# Reading a minibinder's interface with the 3-isopropylmalate dehydratase small subunit

The binder covers a surface of the 3-isopropylmalate dehydratase small subunit made of loops and helices, where arginines lie among hydrophobic side chains.

Target sequence: MKIRGRALVYGDKIDTDVIIPAKYLVYTDPALLGQHAMEPLDPEFPKKAKGAVLVAGRAFGMGSSREQAALALKGAGVLAVVAESFARIFFRNAINVGLPVLQAPGIREKVKDGDEVELDVEGGIVRNITTGEVIVGKPLRGLPLEILKAGGLLNYLKNSR

The 75-residue starting binder: VTFTIDGKVFDNVDDLVAYVEELQDNPDDDDDDYVLDDEDYEKYDEVLKLYKELIKSGISSERADRIIYNLLSAF

Modelled complex:
Amino acid sequence: MKIRGRALVYGDKIDTDVIIPAKYLVYTDPALLGQHAMEPLDPEFPKKAKGAVLVAGRAFGMGSSREQAALALKGAGVLAVVAESFARIFFRNAINVGLPVLQAPGIREKVKDGDEVELDVEGGIVRNITTGEVIVGKPLRGLPLEILKAGGLLNYLKNSR
Amino acid sequence: VTFTIDGKVFDNVDDLVAYVEELQDNPDDDDDDYVLDDEDYEKYDEVLKLYKELIKSGISSERADRIIYNLLSAF
């Protein structure tokens, strides 16, 4: 599973209130959630997100449990998230909704905003196409990987019956 | 018919749903440096087995899908 896109680079400890503010949780449509993704940190994010790889630091998705955070990023057109580390519940919600996630320590030091990157989710590799640098992350396998390949848990279950 | 997950046995689907709702209402402290380990991968496989048992028992696919979705996000 290979994913290629322009990197949008952000910092550490981006919590679920930043990813999708609580006032928008009344929405269930991913496209509507996506129009407000990352709004407190970057009001221009929804204009840039389509086809992008979000690159973040430590503890991405910390804070309250809200599946709408992963849905908002997917609805904005984010292809994947690569972070130094993730909060547990965000990581699992991302897999459930079919948003690829890759832990890659060192990513913030080796990817700049606007760089083109290619992710190999099965190999756990990030290639910075712009610089030629390679970052080794944590590969995904088994059912989590198959869920991502299916575009989310509900699609996976539908195809398996 | 019984359903088994987390070493617990449930005699009916309503008791299983209550267990899943309890997990959602009482999440463990979050881990800011999370990676899937072998135990987590085994849990995904265990949950898929539960899904197949729910379908085989005649639970609607809509209800079974929701149970599994909630369980996978909550563990």

All structures and outcomes here come from computational prediction, and none was measured in an experiment. Each variant is made from the parent sequence, meaning the best design so far, and is compared with it. Replacements are always in the binder, and the residues they contact belong to the target.

## The acidic loop and the binder's helices

Problem: Binder D31 makes a backbone-to-backbone hydrogen bond with target R88. Briefly, what does D31→E do to binding?

Solution: No effect is predicted, so the parent sequence stays. E31 keeps the bond and adds packing and a salt bridge with R88, perhaps worth little where water competes for the charges.

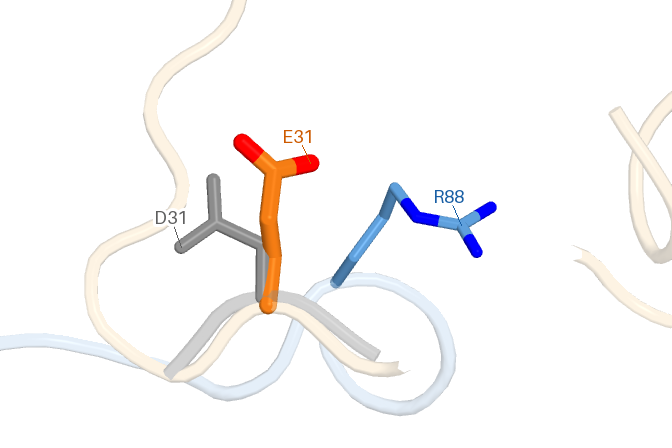
D31→E beside target R88, with the old side chain gray, the new one orange and target residues blue. Only one of the repeated predictions is pictured each time, with dashes for its possible hydrogen bonds; the text follows the consensus of the predictions, so the two can differ.

Problem: Binder L36 rests against target F91 and P144, while Y69 hydrogen-bonds to E67 and contacts N96, L153 and L154. Does L36→K + Y69→F weaken the interaction?

Solution: Yes, the modelled interaction weakens, and the pair is dropped. K36 finds no lasting partner, and F69 lacks the hydroxyl that bonded to E67. Either loss could be responsible.

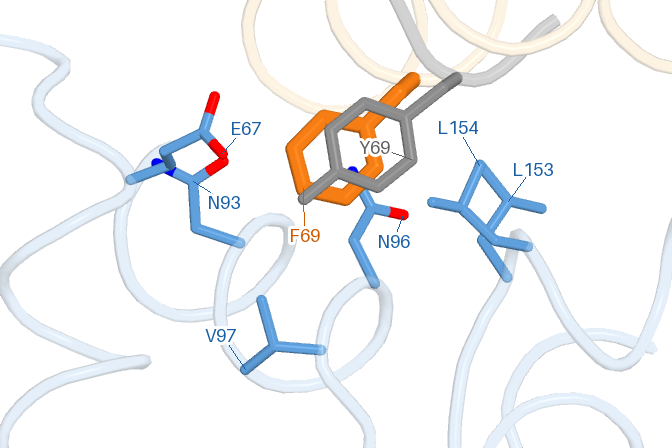
Y69→F among target E67, N96, V97, L153 and L154.

Problem: Binder D31 bonds to the backbone of target R88, and V35 lies against Q103 and K138. If the binder carried D31→N + V35→Y, would binding get stronger?

Solution: No, predicted binding stays about the same, and neither is kept. N31 preserves the backbone bond, which needs no charge, while Y35 only grazes Q103 and K138.

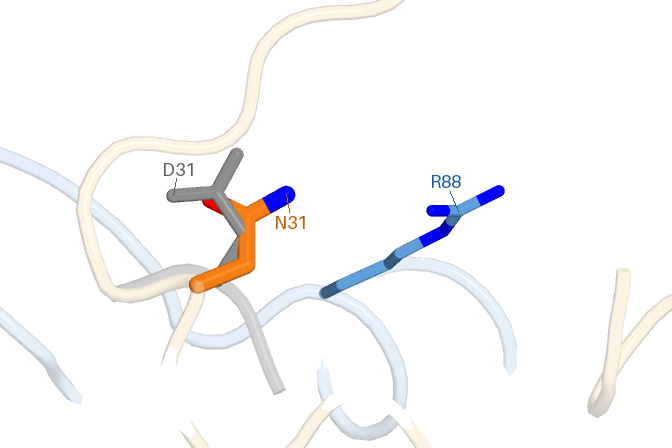
D31→N next to target R88.

Problem: Binder I68, in helix 3, leans on target L157. What does I68→T do to affinity?

Solution: It raises predicted affinity, and T68 joins the parent sequence. Threonine touches both L153 and L157, and binder L48 gains contact with target Y156. A smaller side chain may let the helices settle more snugly.

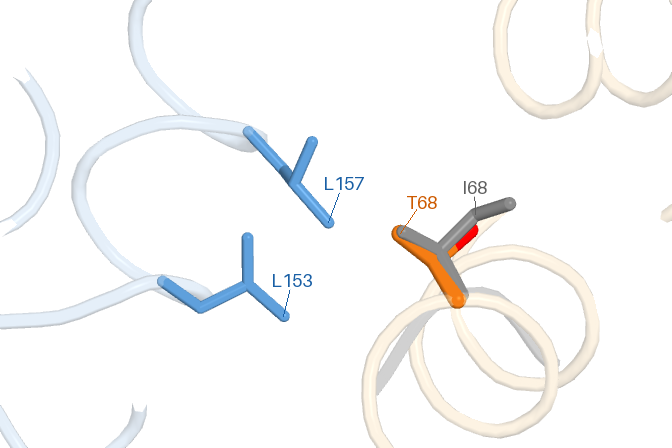
I68→T with target L153 and L157.

Problem: Binder A74, at the end of helix 3, only brushes target R92. What is the binding outcome of A74→D?

Solution: A predicted reduction, so alanine stays. D74 skims S65 and R92 without forming a salt bridge, and binder S73 shifts its hydrogen bond from target N93 to N96. An uncompensated charge may be the cost.

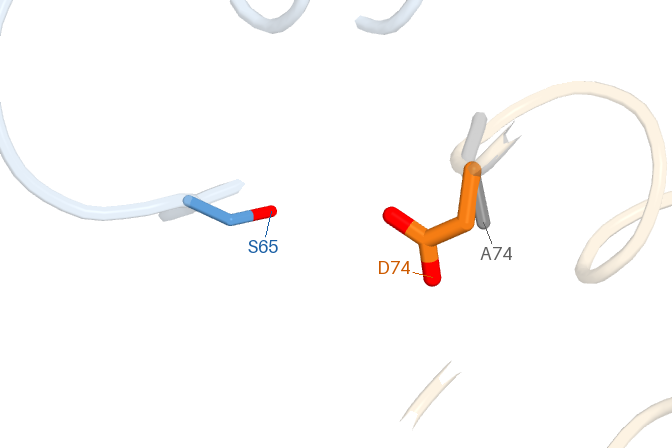
A74→D near target S65.

## Helix 2 and its approach

Problem: Binder L36 contacts target F91 and P144, while Y51 touches L157 and hydrogen-bonds to R161. Would you say L36→N + Y51→A tends to improve or spoil binding?

Solution: It spoils predicted binding badly and is discarded. N36 loses P144, and A51 loses R161. Reduced hydrophobic packing and the missing hydrogen bond may both contribute.

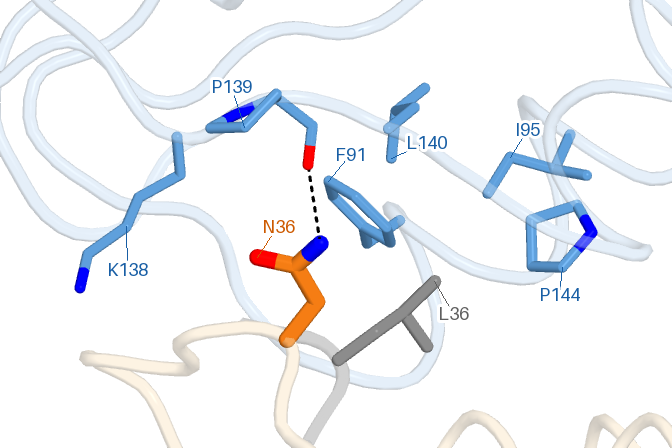
L36→N amid target F91, I95, L140 and P144.

Problem: Binder Y41, in helix 2, lies against target R141 and P144 and hydrogen-bonds to the R141 backbone. In short, how does Y41→A affect binding?

Solution: It impairs computed binding, so tyrosine remains. A41 makes no persistent contact, and binder D38 loses its salt bridge to R141. The ring probably anchors this stretch.

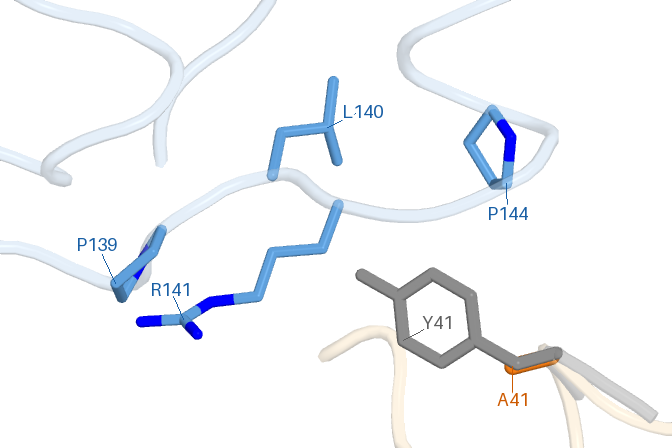
Y41→A opposite target P139, L140, R141 and P144.

## Around the target's arginines

Problem: Binder D28 has a salt bridge and a backbone hydrogen bond to target R88, whereas binder R63 has no stable partner. Does D28→T + R63→Q weaken the interaction?

Solution: No, the predicted interaction is essentially unaffected, and the parent sequence stands. T28 hardly reaches R88 and Q63 remains unengaged, suggesting that this salt bridge is dispensable.

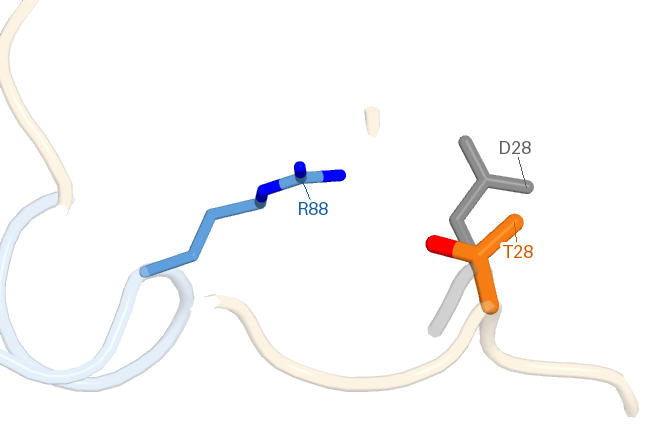
D28→T alongside target R88.

Problem: The binder's terminal F75 rests on target R92 and bonds to it through the backbone. With F75→E, would binding get stronger?

Solution: No, it is predicted to weaken sharply, and F75 stays. E75 forms a salt bridge with R92 but gives up the packing and backbone bond. An aromatic ring against arginine seems more valuable here than an opposite charge.

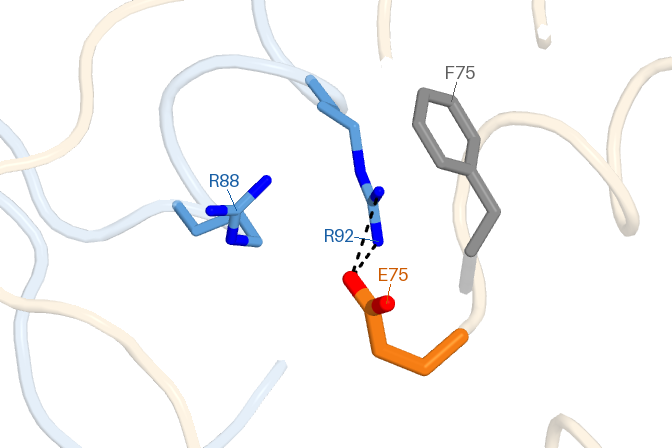
F75→E with target R88 and R92.

Problem: Binder D31 bonds to the backbone of target R88, and F75 lies on R92. What does D31→Y + F75→Q do to affinity?

Solution: It greatly lowers predicted affinity, and both are dropped. Y31 only grazes K13 and F86, as Q75 does I89 and R92. Losing the terminal ring is a plausible cause, though Y31 may share the blame.

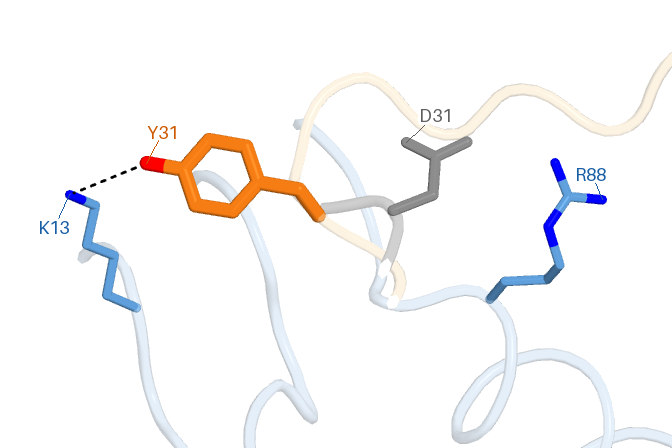
D31→Y with target K13 and R88.

Problem: Binder Y41 holds target R141 and P144, while D45 just brushes L143. What is the binding outcome of Y41→E + D45→S?

Solution: A large predicted reduction, so neither is kept. E41 makes only glancing contact with R141, G142 and L143, and S45 remains marginal. This fits the need for a ring suggested by Y41→A, although S45 is not tested alone.

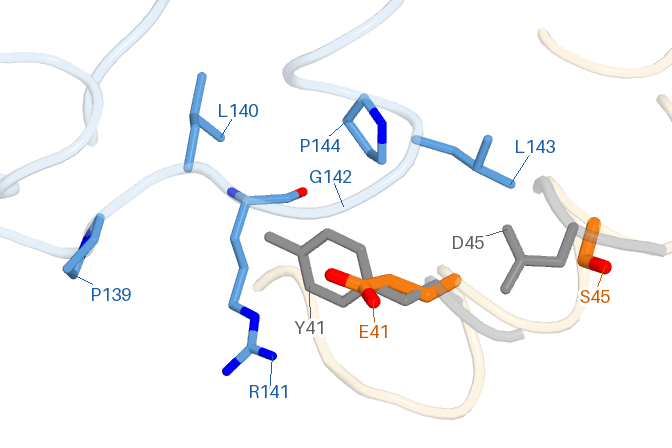
Y41→E + D45→S beside target R141, G142, L143 and P144.

## Along helix 3

Problem: Binder T68 touches target L153 and L157, and S73 hydrogen-bonds to N93. Does T68→V + S73→T tend to improve or spoil binding?

Solution: It seems to do neither in the model, and the parent sequence stays. Both new residues make only light contacts. Valine is about the size of threonine, so size may matter more than the hydroxyl at position 68.

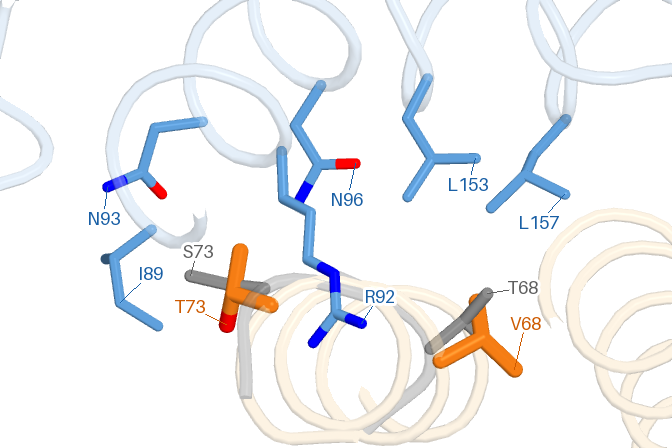
T68→V + S73→T with target N93, N96, L153 and L157.

Problem: Binder L72 sits against target L153. Briefly, what does L72→M do to binding?

Solution: No effect is predicted, so leucine remains. Methionine also meets L153, apparently supplying a similar hydrophobic surface.

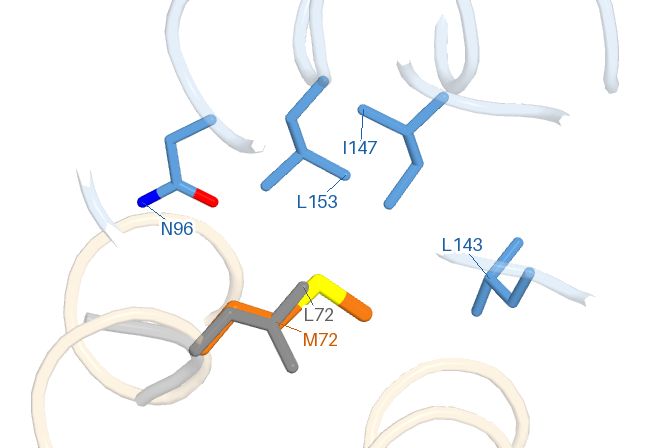
L72→M among target N96, L143, I147 and L153.

Problem: Binder L72 contacts target L153, and F75 contacts R92. Does L72→T + F75→D weaken the interaction?

Solution: Yes, the modelled interaction weakens greatly, and the pair is discarded. T72 retains L153 and adds a hydrogen bond to N96, but D75 scarcely reaches R88 or R92. The missing phenylalanine is again the likelier cause.

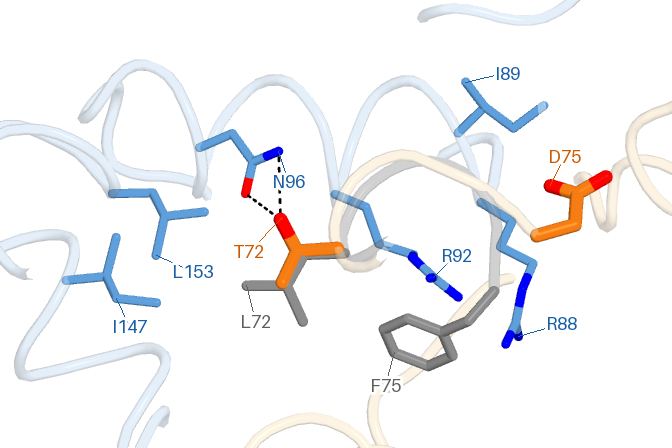
L72→T + F75→D with target R88, R92, N96 and L153.

## The loop against the target's backbone

Problem: Binder Y34 pairs its backbone with target F86, lies against R88, F91 and R92, and hydrogen-bonds to R92. If the binder carried Y34→E, would binding get stronger?

Solution: No, computed binding stays about the same, and Y34 is retained. E34 makes a salt bridge with K138 and a backbone bond to R88, while binder V35 picks up target F86, R88 and F91. The loop appears to compensate by rearranging.

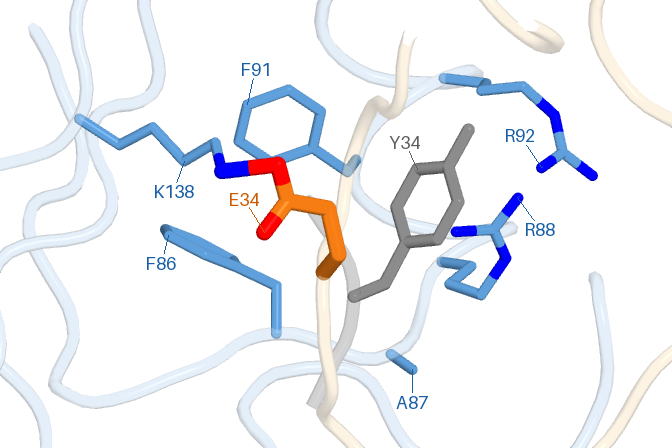
Y34→E amid target F86, R88, F91, R92 and K138.

Problem: The backbone of binder D29 bonds to target R88, while D32 touches A59 and bonds through its backbone to S85. What does D29→N + D32→V do to affinity?

Solution: It raises predicted affinity, and both enter the parent sequence. N29 hydrogen-bonds to the backbones of target G61, G63, S64, R88 and I89, and V32 adds contact with A87. Unlike aspartate, asparagine's side chain can donate hydrogen bonds, and valine offers nonpolar surface. Either or both could explain the gain.

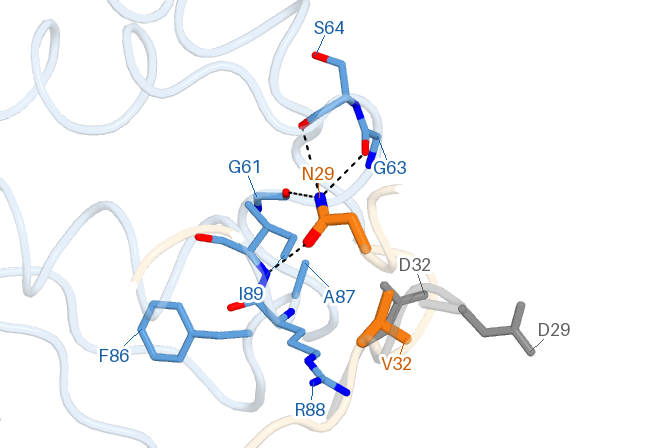
D29→N + D32→V, with the old binder laid onto the new pose, near target G61, G63, S64, A87, R88 and I89.

## Facing the target's C-terminal helices

Problem: Binder D31 contacts target R88, while Y69 hydrogen-bonds to E67 and lies against N96, L153 and L154. What is the binding outcome of D31→V + Y69→R?

Solution: A predicted reduction, so neither is adopted. V31 preserves the R88 contacts. R69 forms a salt bridge with E67 but loses packing against N96 and L154, and binder N29 loses its bonds to target G61 and G63. The cost could arise at either site.

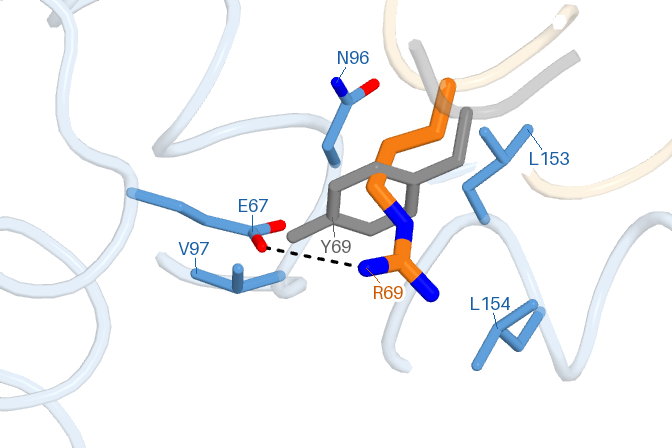
Y69→R among target E67, N96, V97, L153 and L154.

Problem: Binder L48, in helix 2, touches target L143 and Y156. Would you expect L48→F to improve or spoil binding?

Solution: It seems to do neither in the prediction, and leucine stays. The ring also reaches L157 and S160, and the contacts do not explain why this brings no benefit.

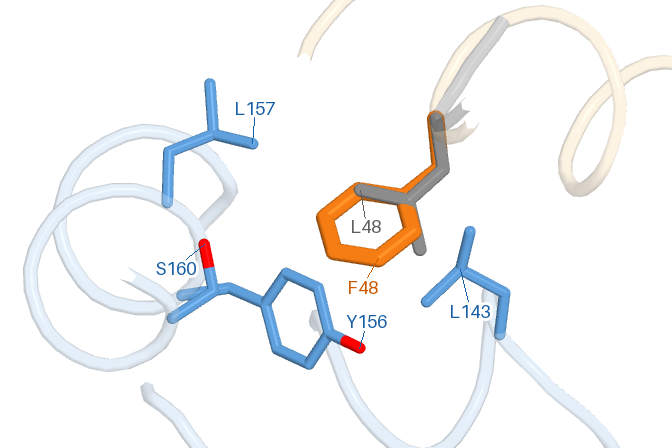
L48→F with target L143, Y156, L157 and S160.

Problem: Binder L48 meets target L143 and Y156, and S73 hydrogen-bonds to N93. In short, how does L48→F + S73→T affect binding?

Solution: No effect is computed, and the parent sequence stands. F48 again extends to L157 and S160, while T73 bonds to N96 instead of N93, possibly an even trade.

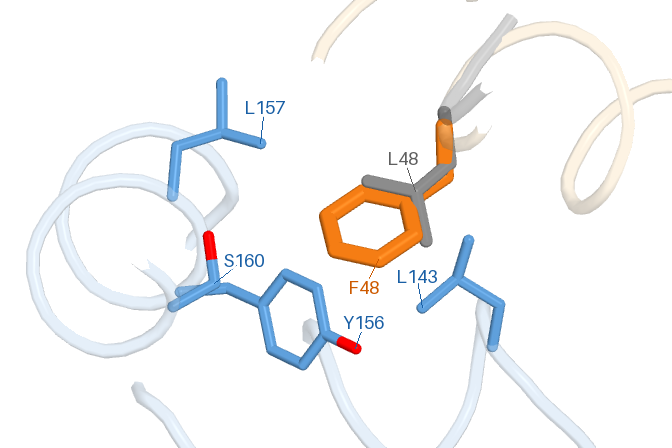
L48→F in this paired variant, beside target L143, Y156, L157 and S160.

## The whole interface

The best design carries D29→N + D32→V + I68→T and is predicted to bind far better than the starting binder, with a confidently modelled interface.

Final sequence: VTFTIDGKVFDNVDDLVAYVEELQDNPDNDDVDYVLDDEDYEKYDEVLKLYKELIKSGISSERADRITYNLLSAF

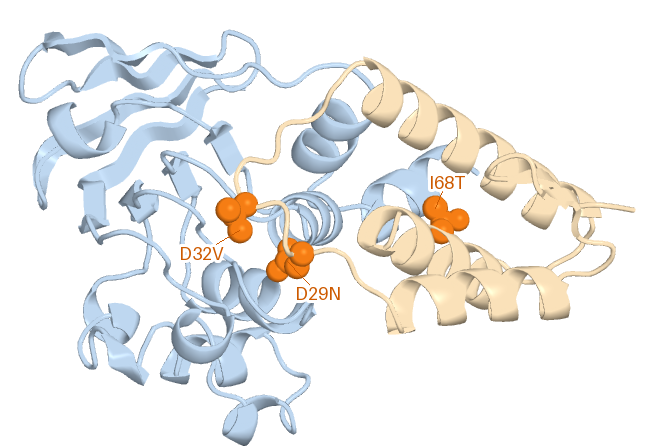
The final complex, with the target pale blue, the binder pale orange and the side chains that differ from the start as orange spheres.

The predictions favor aromatic side chains at binder positions 41 and 75, with tyrosine against target R141 and P144 and phenylalanine against target R92. Single replacements support both. They also favor keeping binder L36, Y51 and Y69, although that evidence comes only from paired replacements.

At binder position 68, facing target L153 and L157, they favor a small branched side chain such as threonine over isoleucine. In the binder's loop they favor N29 and V32 together, an amide to meet the target's backbone and a small hydrophobic group beside target A59 and A87. Binder positions 31, 34, 48 and 72 each tolerate some change without predicted gain.

The main things to avoid are trading an aromatic contact for a charge merely because the opposite charge is nearby, and placing acidic side chains at binder positions 74 and 75. On this surface, an added salt bridge or a wider contact does not by itself mean stronger predicted binding.